# Reading the interface of a minibinder for a bacterial peptidase domain

An arginine on one strand of the target meets the starting binder in two ways, resting against a leucine and pairing its charge with a glutamate. The target is a bacterial Peptidase S24/S26A/S26B/S26C domain-containing protein, and the binder is a helical minibinder of 86 residues.

Target sequence: MNKFERLKSELAQNGTGKMKAFGSSMLPILKSGSTLTFVRAEGYQIGDIVFCKVKGRYIDAHKVIKMDAHKGYLIANNHGHENGWTRIVYGKVVLGEYQHQVIYRSEVTGAK

Starting binder sequence: MFRRIARLLRAGSVRALRRMLDEVEREGKKLSPRQRARLRRRIARELKKAQRRGNRKEAQQKVAILAIAIAILDIQAEAARRRRQQ

Co-folded model of the target and the binder:
């Protein structure tokens, strides 16, 4: 089972999972080689960094930039390159760690 | 310190959990390995409970906070392990 299938399974079974992600597509937000913590949610919002499937290919951590009731979520990297629309989102990033330090933390506001 | 964090976890509101996360971040490296493992198990149980409540905003907030707390505890455990090797 490849690492994407493992993460998909972890999210389905445990609601959270971790995976190391590589590439420059989310710089400066996420560094290549970061360990990302994901959580499953039943809905996602613009600005979420998501693990998803677009046109049959896994996307480990790209941004939701638009939403549509029929098409789902429009996925893009942090430099404007669009992967496409998908309804298949497995989880969102809540924390990123690089070299044993937190480098990204999702906003957890909601307290009033 | 362990007692305060555990009390906040038991209270379980979003506000209490946010304070719990702050305490874990600030003070969690002072926990013994046994205390950290015990806290991690308790947080994981609460995470599963929050995930079963569906897509409500409050439940999603709790899931995120609890997952971040687990991740921070794991980072702190690794840092402690590395210090012992030096």
């Amino acid at each position: 089972m490849n690492k994407f299938e493992r993460l998909k399974s972890e999210l389905a079974q445990n609601g959270t999972g971790k995976m190391k992600a590589f590439g420059s597509s989310m710089l400066p937000i996420l560094k290549s080689g970061s360990t990302l913590t994901f959580v499953r949610a039943e809905g996602y919002q613009i600005g979420d960094i998501v693990f998803c499937k677009v046109k049959g290919r896994y996307i480990d951590a790209h941004k939701v930039i638009k939403m549509d009731a029929h098409k789902g979520y429009l996925i893009a990297n942090n430099h404007g390159h669009e992967n496409g629309w998908t309804r298949i989102v497995y989880g969102k990033v809540v924390l990123g760690e690089y070299q044993h330090q937190v480098i990204y933390r999702s906003e957890v506001t909601g307290a009033k | 310190m362990f007692r305060r964090i555990a009390r906040l976890l038991r209270a379980g509101s979003v506000r209490a959990l946010r304070r719990m996360l702050d305490e874990v971040e600030r003070e969690g490296k002072k926990l013994s390995p046994r205390q950290r493992a015990r806290l991690r198990r308790r947080i994981a149980r609460e995470l599963k409970k929050a995930q079963r409540r569906g897509n409500r905003k409050e439940a999603q907030q709790k899931v995120a906070i609890l997952a971040i707390a687990i991740a921070i505890l794991d980072i702190q455990a690794e840092a402690a392990r590395r210090r012992r090797q030096q």

All structures and outcomes here are computed rather than measured, each effect reflecting how a modelled interface is rated. Every variant is built on the current lead, initially the starting binder, and compared with it. Substitutions are always in the binder, and target residues are marked as such.

## 1. What does I68→F/A71→F do?

Prediction: The variant binds much more weakly. On helix 4, I68 touches target V94 and L95, and A71 shares that leucine. Two aromatic rings may overcrowd this hydrophobic patch, though the variant cannot be placed reliably.

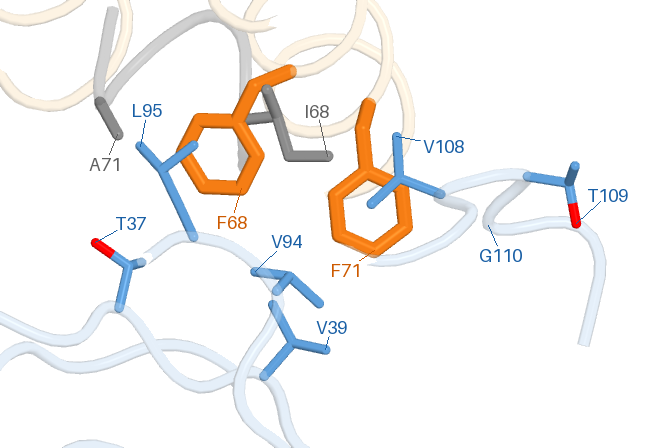
I68→F/A71→F, with old side chains gray, new ones orange, and target T37, V39, V94, L95, V108, T109 and G110 blue. Each close-up shows one of several predicted models, with close polar atoms joined by dashes; the text follows the consensus of the predictions, so the two can differ.

## 2. How does L21→F/E78→P fare?

Prediction: Binding weakens. F21 on helix 2 keeps the leucine's contact with target R105, but P78 gives up the glutamate's contact with target H100. Proline may distort helix 4, where A71 also leaves target L95.

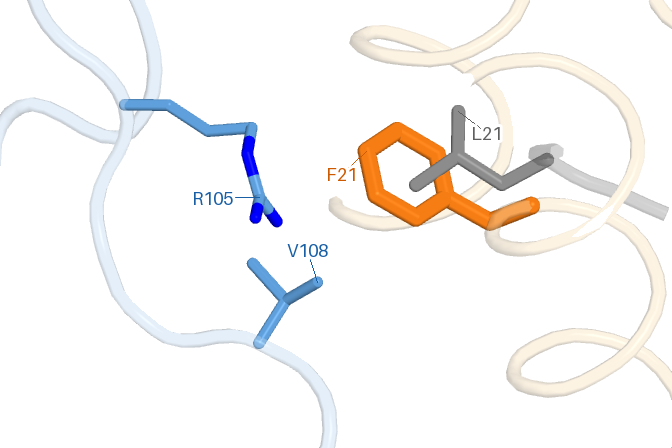
L21→F beside target R105 and V108.

## 3. What follows from K57→Q/I68→N?

Prediction: Much weaker binding is expected, with no dependable placement. K57 has no lasting target contact, so the likelier cause is a polar amide replacing the isoleucine against target V94 and L95.

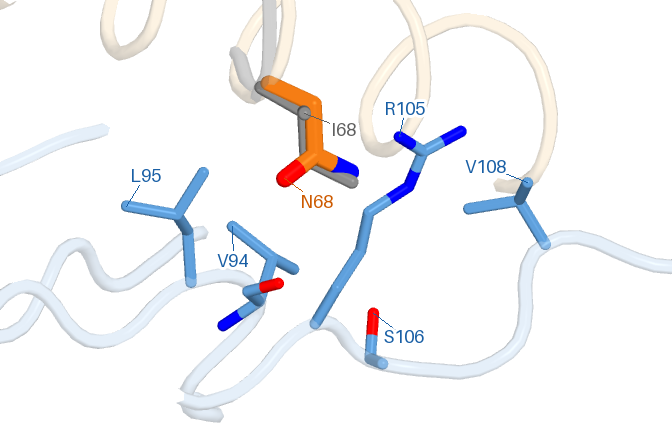
I68→N, overlaid on the lead's pose, with target V94, L95, R105, S106 and V108.

## 4. What about L21→Y/I72→K?

Prediction: This pair binds far more weakly. In the lead, L21 lies against target R105 and I72 against target L95. The new arrangement is uncertain, but burying lysine's charge beside a leucine would plausibly be costly.

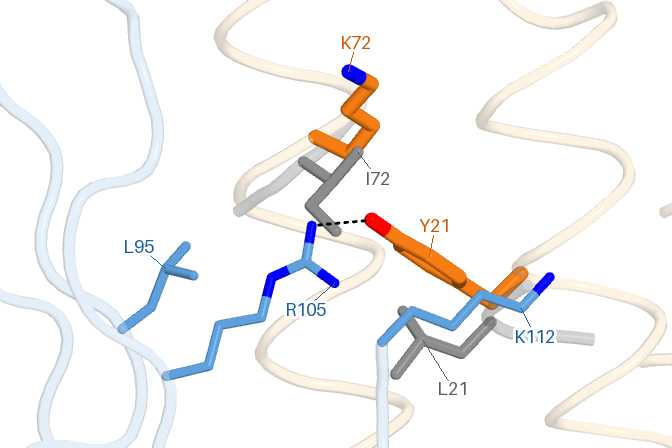
L21→Y/I72→K with target L95, R105 and K112.

## 5. How does L21→Y/I68→F compare?

Prediction: Binding is much weaker, and the docking is unresolved. Rings replace the aliphatic side chains facing target R105, V94 and L95. Each substitution has appeared in another poor variant, but neither is tested alone.

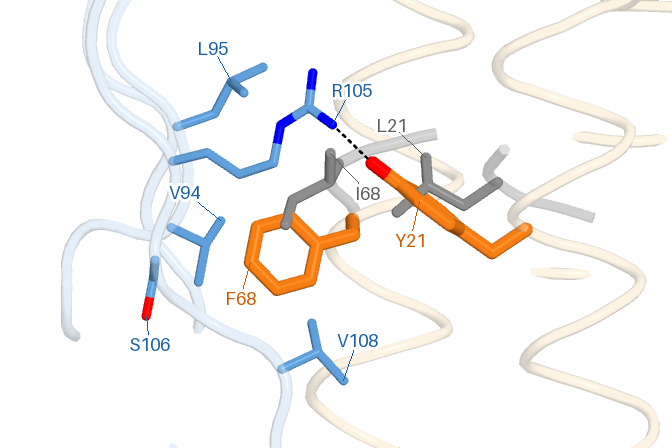
L21→Y/I68→F with target V94, L95, R105, S106 and V108.

## 6. What happens with G54→P/I75→N?

Prediction: The variant binds more weakly. I75 rests on target E97 and H100, whereas N75 keeps only the histidine and hydrogen-bonds to it. Those bonds may not repay the lost nonpolar packing. In the loop, P54 loses glycine's faint contact with target E42.

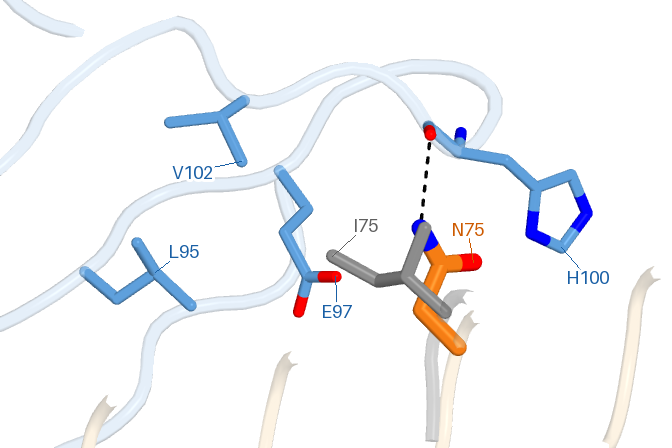
I75→N with target L95, E97, H100 and V102.

## 7. What does E25→N/E78→V do?

Prediction: Binding is about unchanged. N25 only grazes target R105, losing the glutamate's salt bridge, while V78 preserves contact with target H100. Neither negative charge appears essential in this combination.

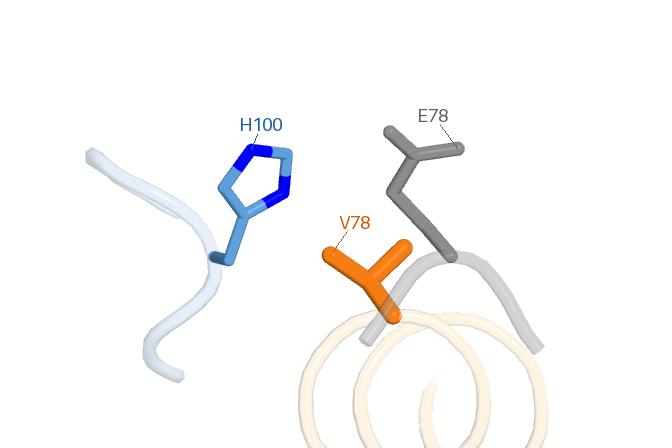
E78→V beside target H100.

## 8. How does Q51→R/Q61→E fare?

Prediction: It binds about as tightly as the lead. Q51 on helix 3 and Q61 on helix 4 hydrogen-bond to the target backbone at G15 and T109, respectively. R51 instead leans on target N14, and E61 just brushes target T109, suggesting that those bonds are replaceable.

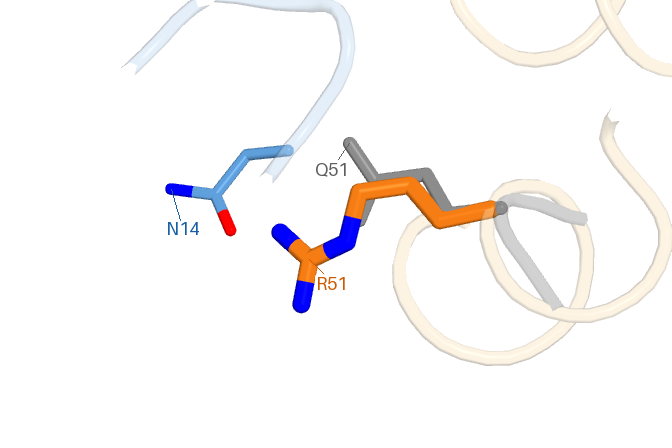
Q51→R beside target N14, with the old binder overlaid on the new pose.

## 9. What follows from Q60→K/D74→W?

Prediction: Weaker binding is expected. Tryptophan cannot replace the salt bridge from D74 to target K18, and K60 loses glutamine's light contact with the target loop at A41 to G43. The binder also sits differently, perhaps because the charge pair helps orient it.

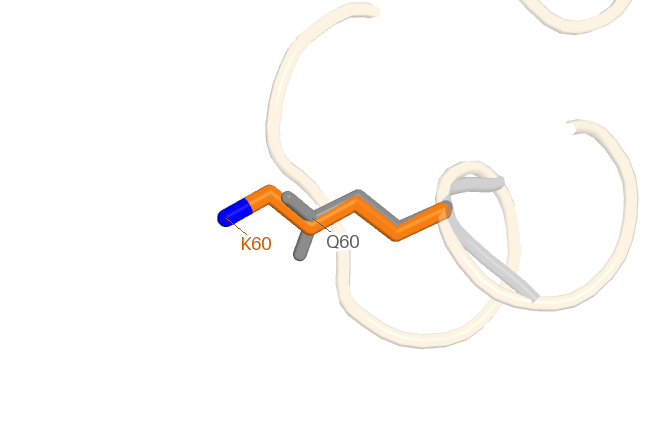
Q60→K, with the old binder overlaid on the new pose and no target residue near enough to draw.

## 10. What about Q60→H/V63→Y?

Prediction: The pair binds more weakly. H60 gains a firmer contact with target A41, but Y63 merely skims target V39, where valine fits closely. The larger ring may displace helix 4, since I68 also parts from target L95.

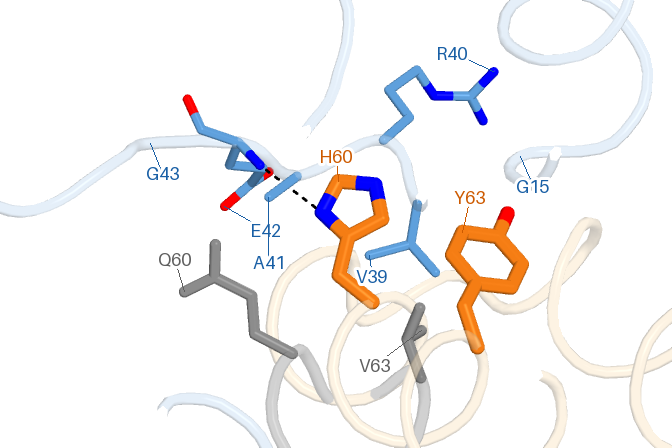
Q60→H/V63→Y with target G15, V39, R40, A41, E42 and G43.

## 11. How does I75→F/R82→Y compare?

Prediction: Binding weakens. F75 adds target Q101 to the isoleucine's contacts, but Y82 loses arginine's hydrogen bond and close packing with target H100. E78 leaves that histidine too, so the losses may outweigh the gain.

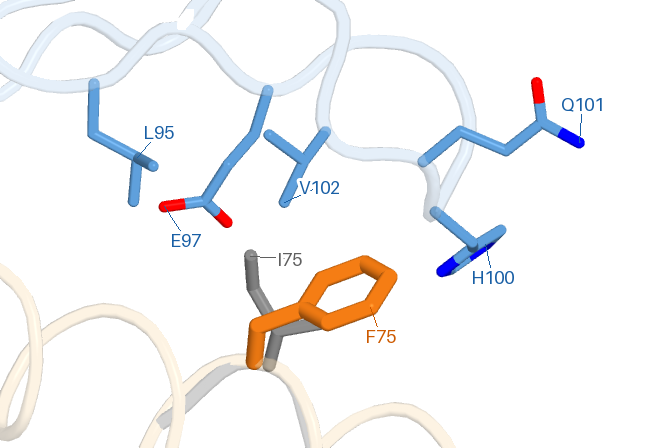
I75→F with target L95, E97, H100, Q101 and V102.

## 12. What happens with L21→Q/A71→L?

Prediction: Binding is far weaker, and no trustworthy complex emerges. Leucine may be too large where A71 meets target L95, although making the contact with target R105 polar through Q21 could also contribute.

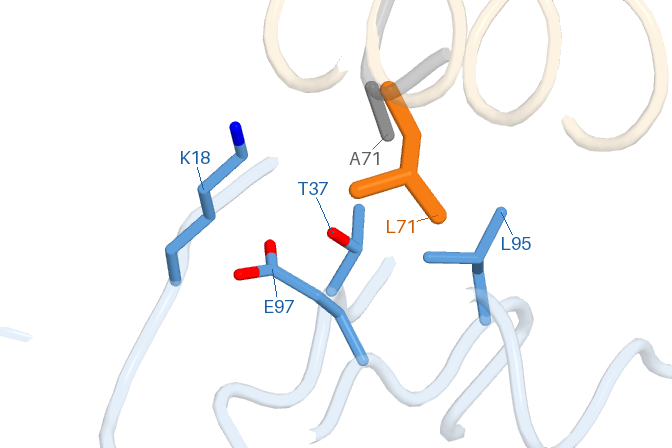
A71→L, overlaid on the lead's pose, with target K18, T37, L95 and E97.

## 13. What does R15→L/A67→E do?

Prediction: The variant binds more weakly. L15 loses a marginal contact with target K112. A67 lightly touches target T16, T37, V39 and V94, while E67 presses against both threonines and hydrogen-bonds to the first. Placing charge near the valines may offset that gain, and R82 also loses packing with target H100.

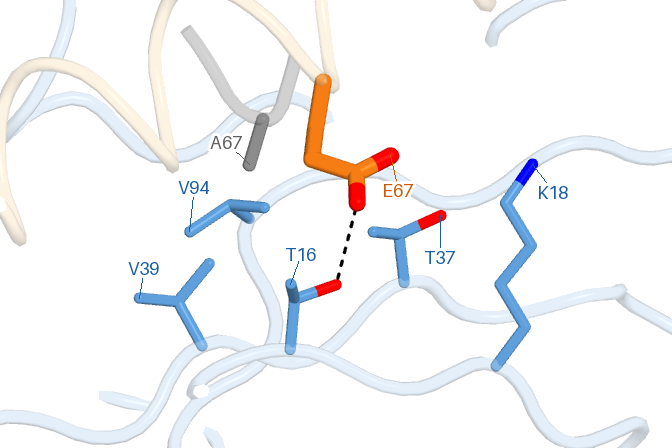
A67→E with target T16, K18, T37, V39 and V94.

## 14. How does L21→V/N55→G fare?

Prediction: It binds more tightly and becomes the current lead. V21 retains the contact with target R105. In the loop, N55 touches target E42 and hydrogen-bonds to the backbone of target G43, whereas G55 bonds to that glutamate through its own backbone. Glycine's flexibility may ease the turn, but the two effects are not separated.

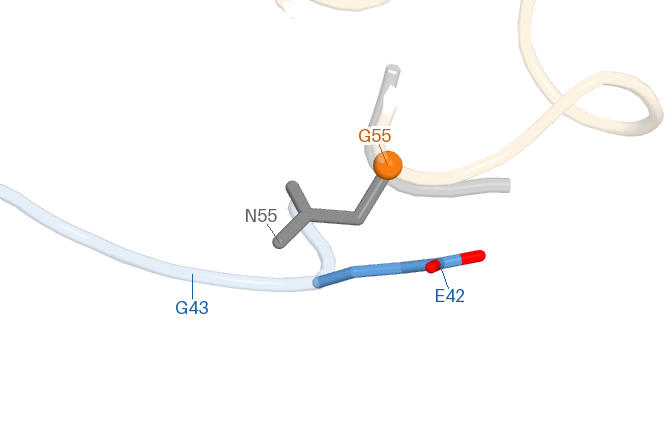
N55→G beside target E42 and G43.

## 15. What follows from K48→T/I65→L?

Prediction: Binding tightens, and both substitutions join the current lead. Position 48 on helix 3 has no persistent target contact before or after, and L65 meets target V108 as isoleucine does. Leucine's shape may fit better, but the contacts do not explain the gain.

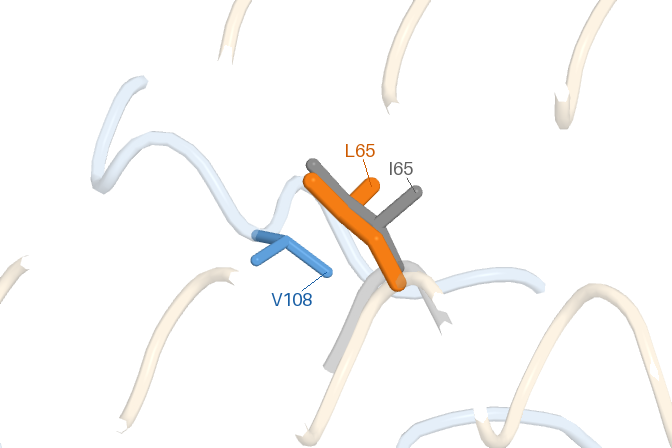
I65→L beside target V108.

## 16. What about D22→L/Q61→E?

Prediction: This pair binds more weakly. In the current lead, D22 forms a salt bridge with target R105, which leucine cannot make. Position 61 shifts from target V108 to T109. Because Q61→E is tolerated in variant 8, the lost bridge is the likelier cause.

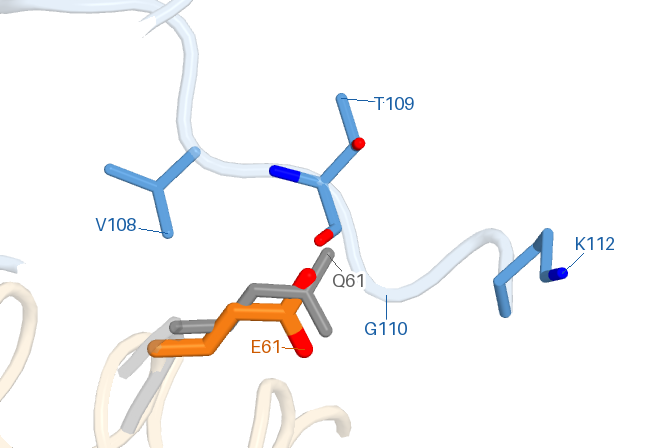
Q61→E with target V108, T109, G110 and K112.

## 17. How does E25→Y/D74→E compare?

Prediction: Much weaker binding is expected. Y25 trades the salt bridge with target R105 for contact with target V102, while E74 keeps the bridge to target K18. Variant 7 tolerates losing E25, so tyrosine's bulk or the longer acid at 74 may be responsible. Q61 also slips off target V108.

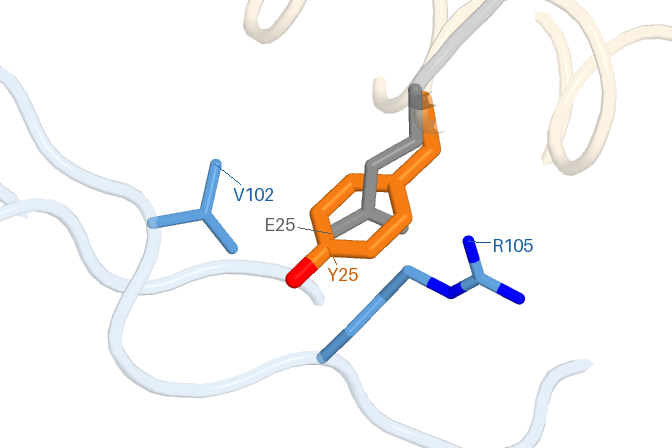
E25→Y beside target V102 and R105.

## 18. What happens with R18→K/A71→D?

Prediction: The variant binds far more weakly and has no reliable placement. Lysine conserves the charge of binder R18, which lies against target T109. Aspartate seems the harsher change, bringing charge to the spot where A71 touches target L95.

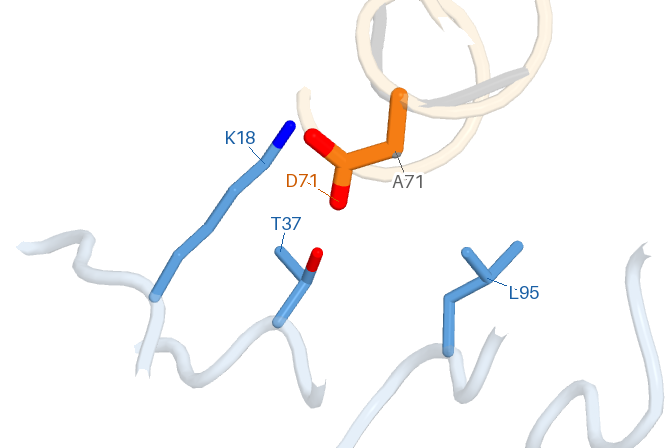
A71→D, overlaid on the lead's pose, with target K18, T37 and L95.

## 19. What does A64→L/I72→P do?

Prediction: Binding is much weaker, with the arrangement left uncertain. Leucine may crowd the spot where A64 meets target V108. Proline could kink helix 4 while removing the isoleucine that covers target L95.

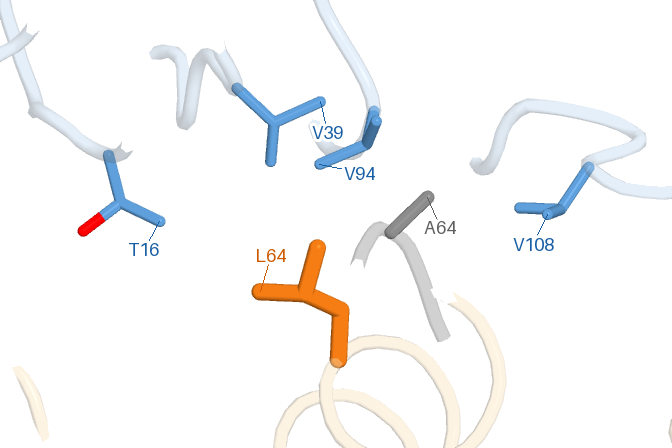
A64→L, overlaid on the lead's pose, with target T16, V39, V94 and V108.

## What does this target want from a binder?

The best design is variant 15, which carries L21→V/K48→T/N55→G/I65→L and is predicted to bind much more tightly than the start.

Final binder sequence: MFRRIARLLRAGSVRALRRMVDEVEREGKKLSPRQRARLRRRIARELTKAQRRGGRKEAQQKVALLAIAIAILDIQAEAARRRRQQ

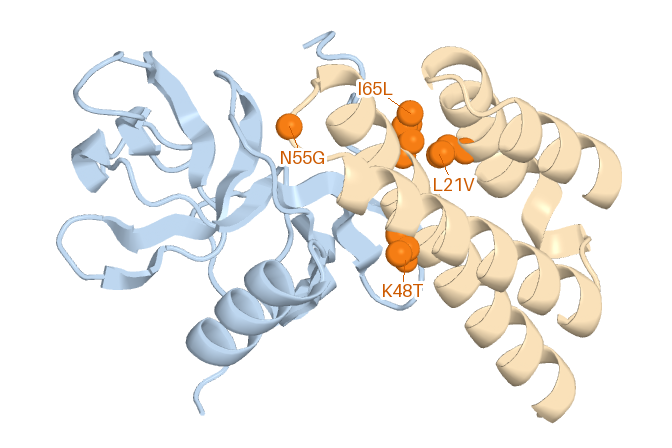
The final complex, with the target pale blue, the binder pale orange, and side chains that differ from the start as orange spheres.

The predictions favor a compact, nonpolar face on helix 4: V63 against target V39, A64 and L65 against target V108, I68 against target V94 and R105, and A71 and I72 against target L95. I75 extends that face to target E97 and H100.

Around this core, they favor complementary polar groups, with D74 pairing with target K18 and R82 hydrogen-bonding to target H100. On helix 2, V21 rests against target R105 while D22 and E25 balance its charge, though E25 appears replaceable in the starting binder. A loop glycine at 55 suits the approach to target E42.

Because substitutions come in pairs, these individual preferences are inferences. The predictions argue against bulky or polar replacements in the core, proline within helix 4, and trading close packing for an extra hydrogen bond.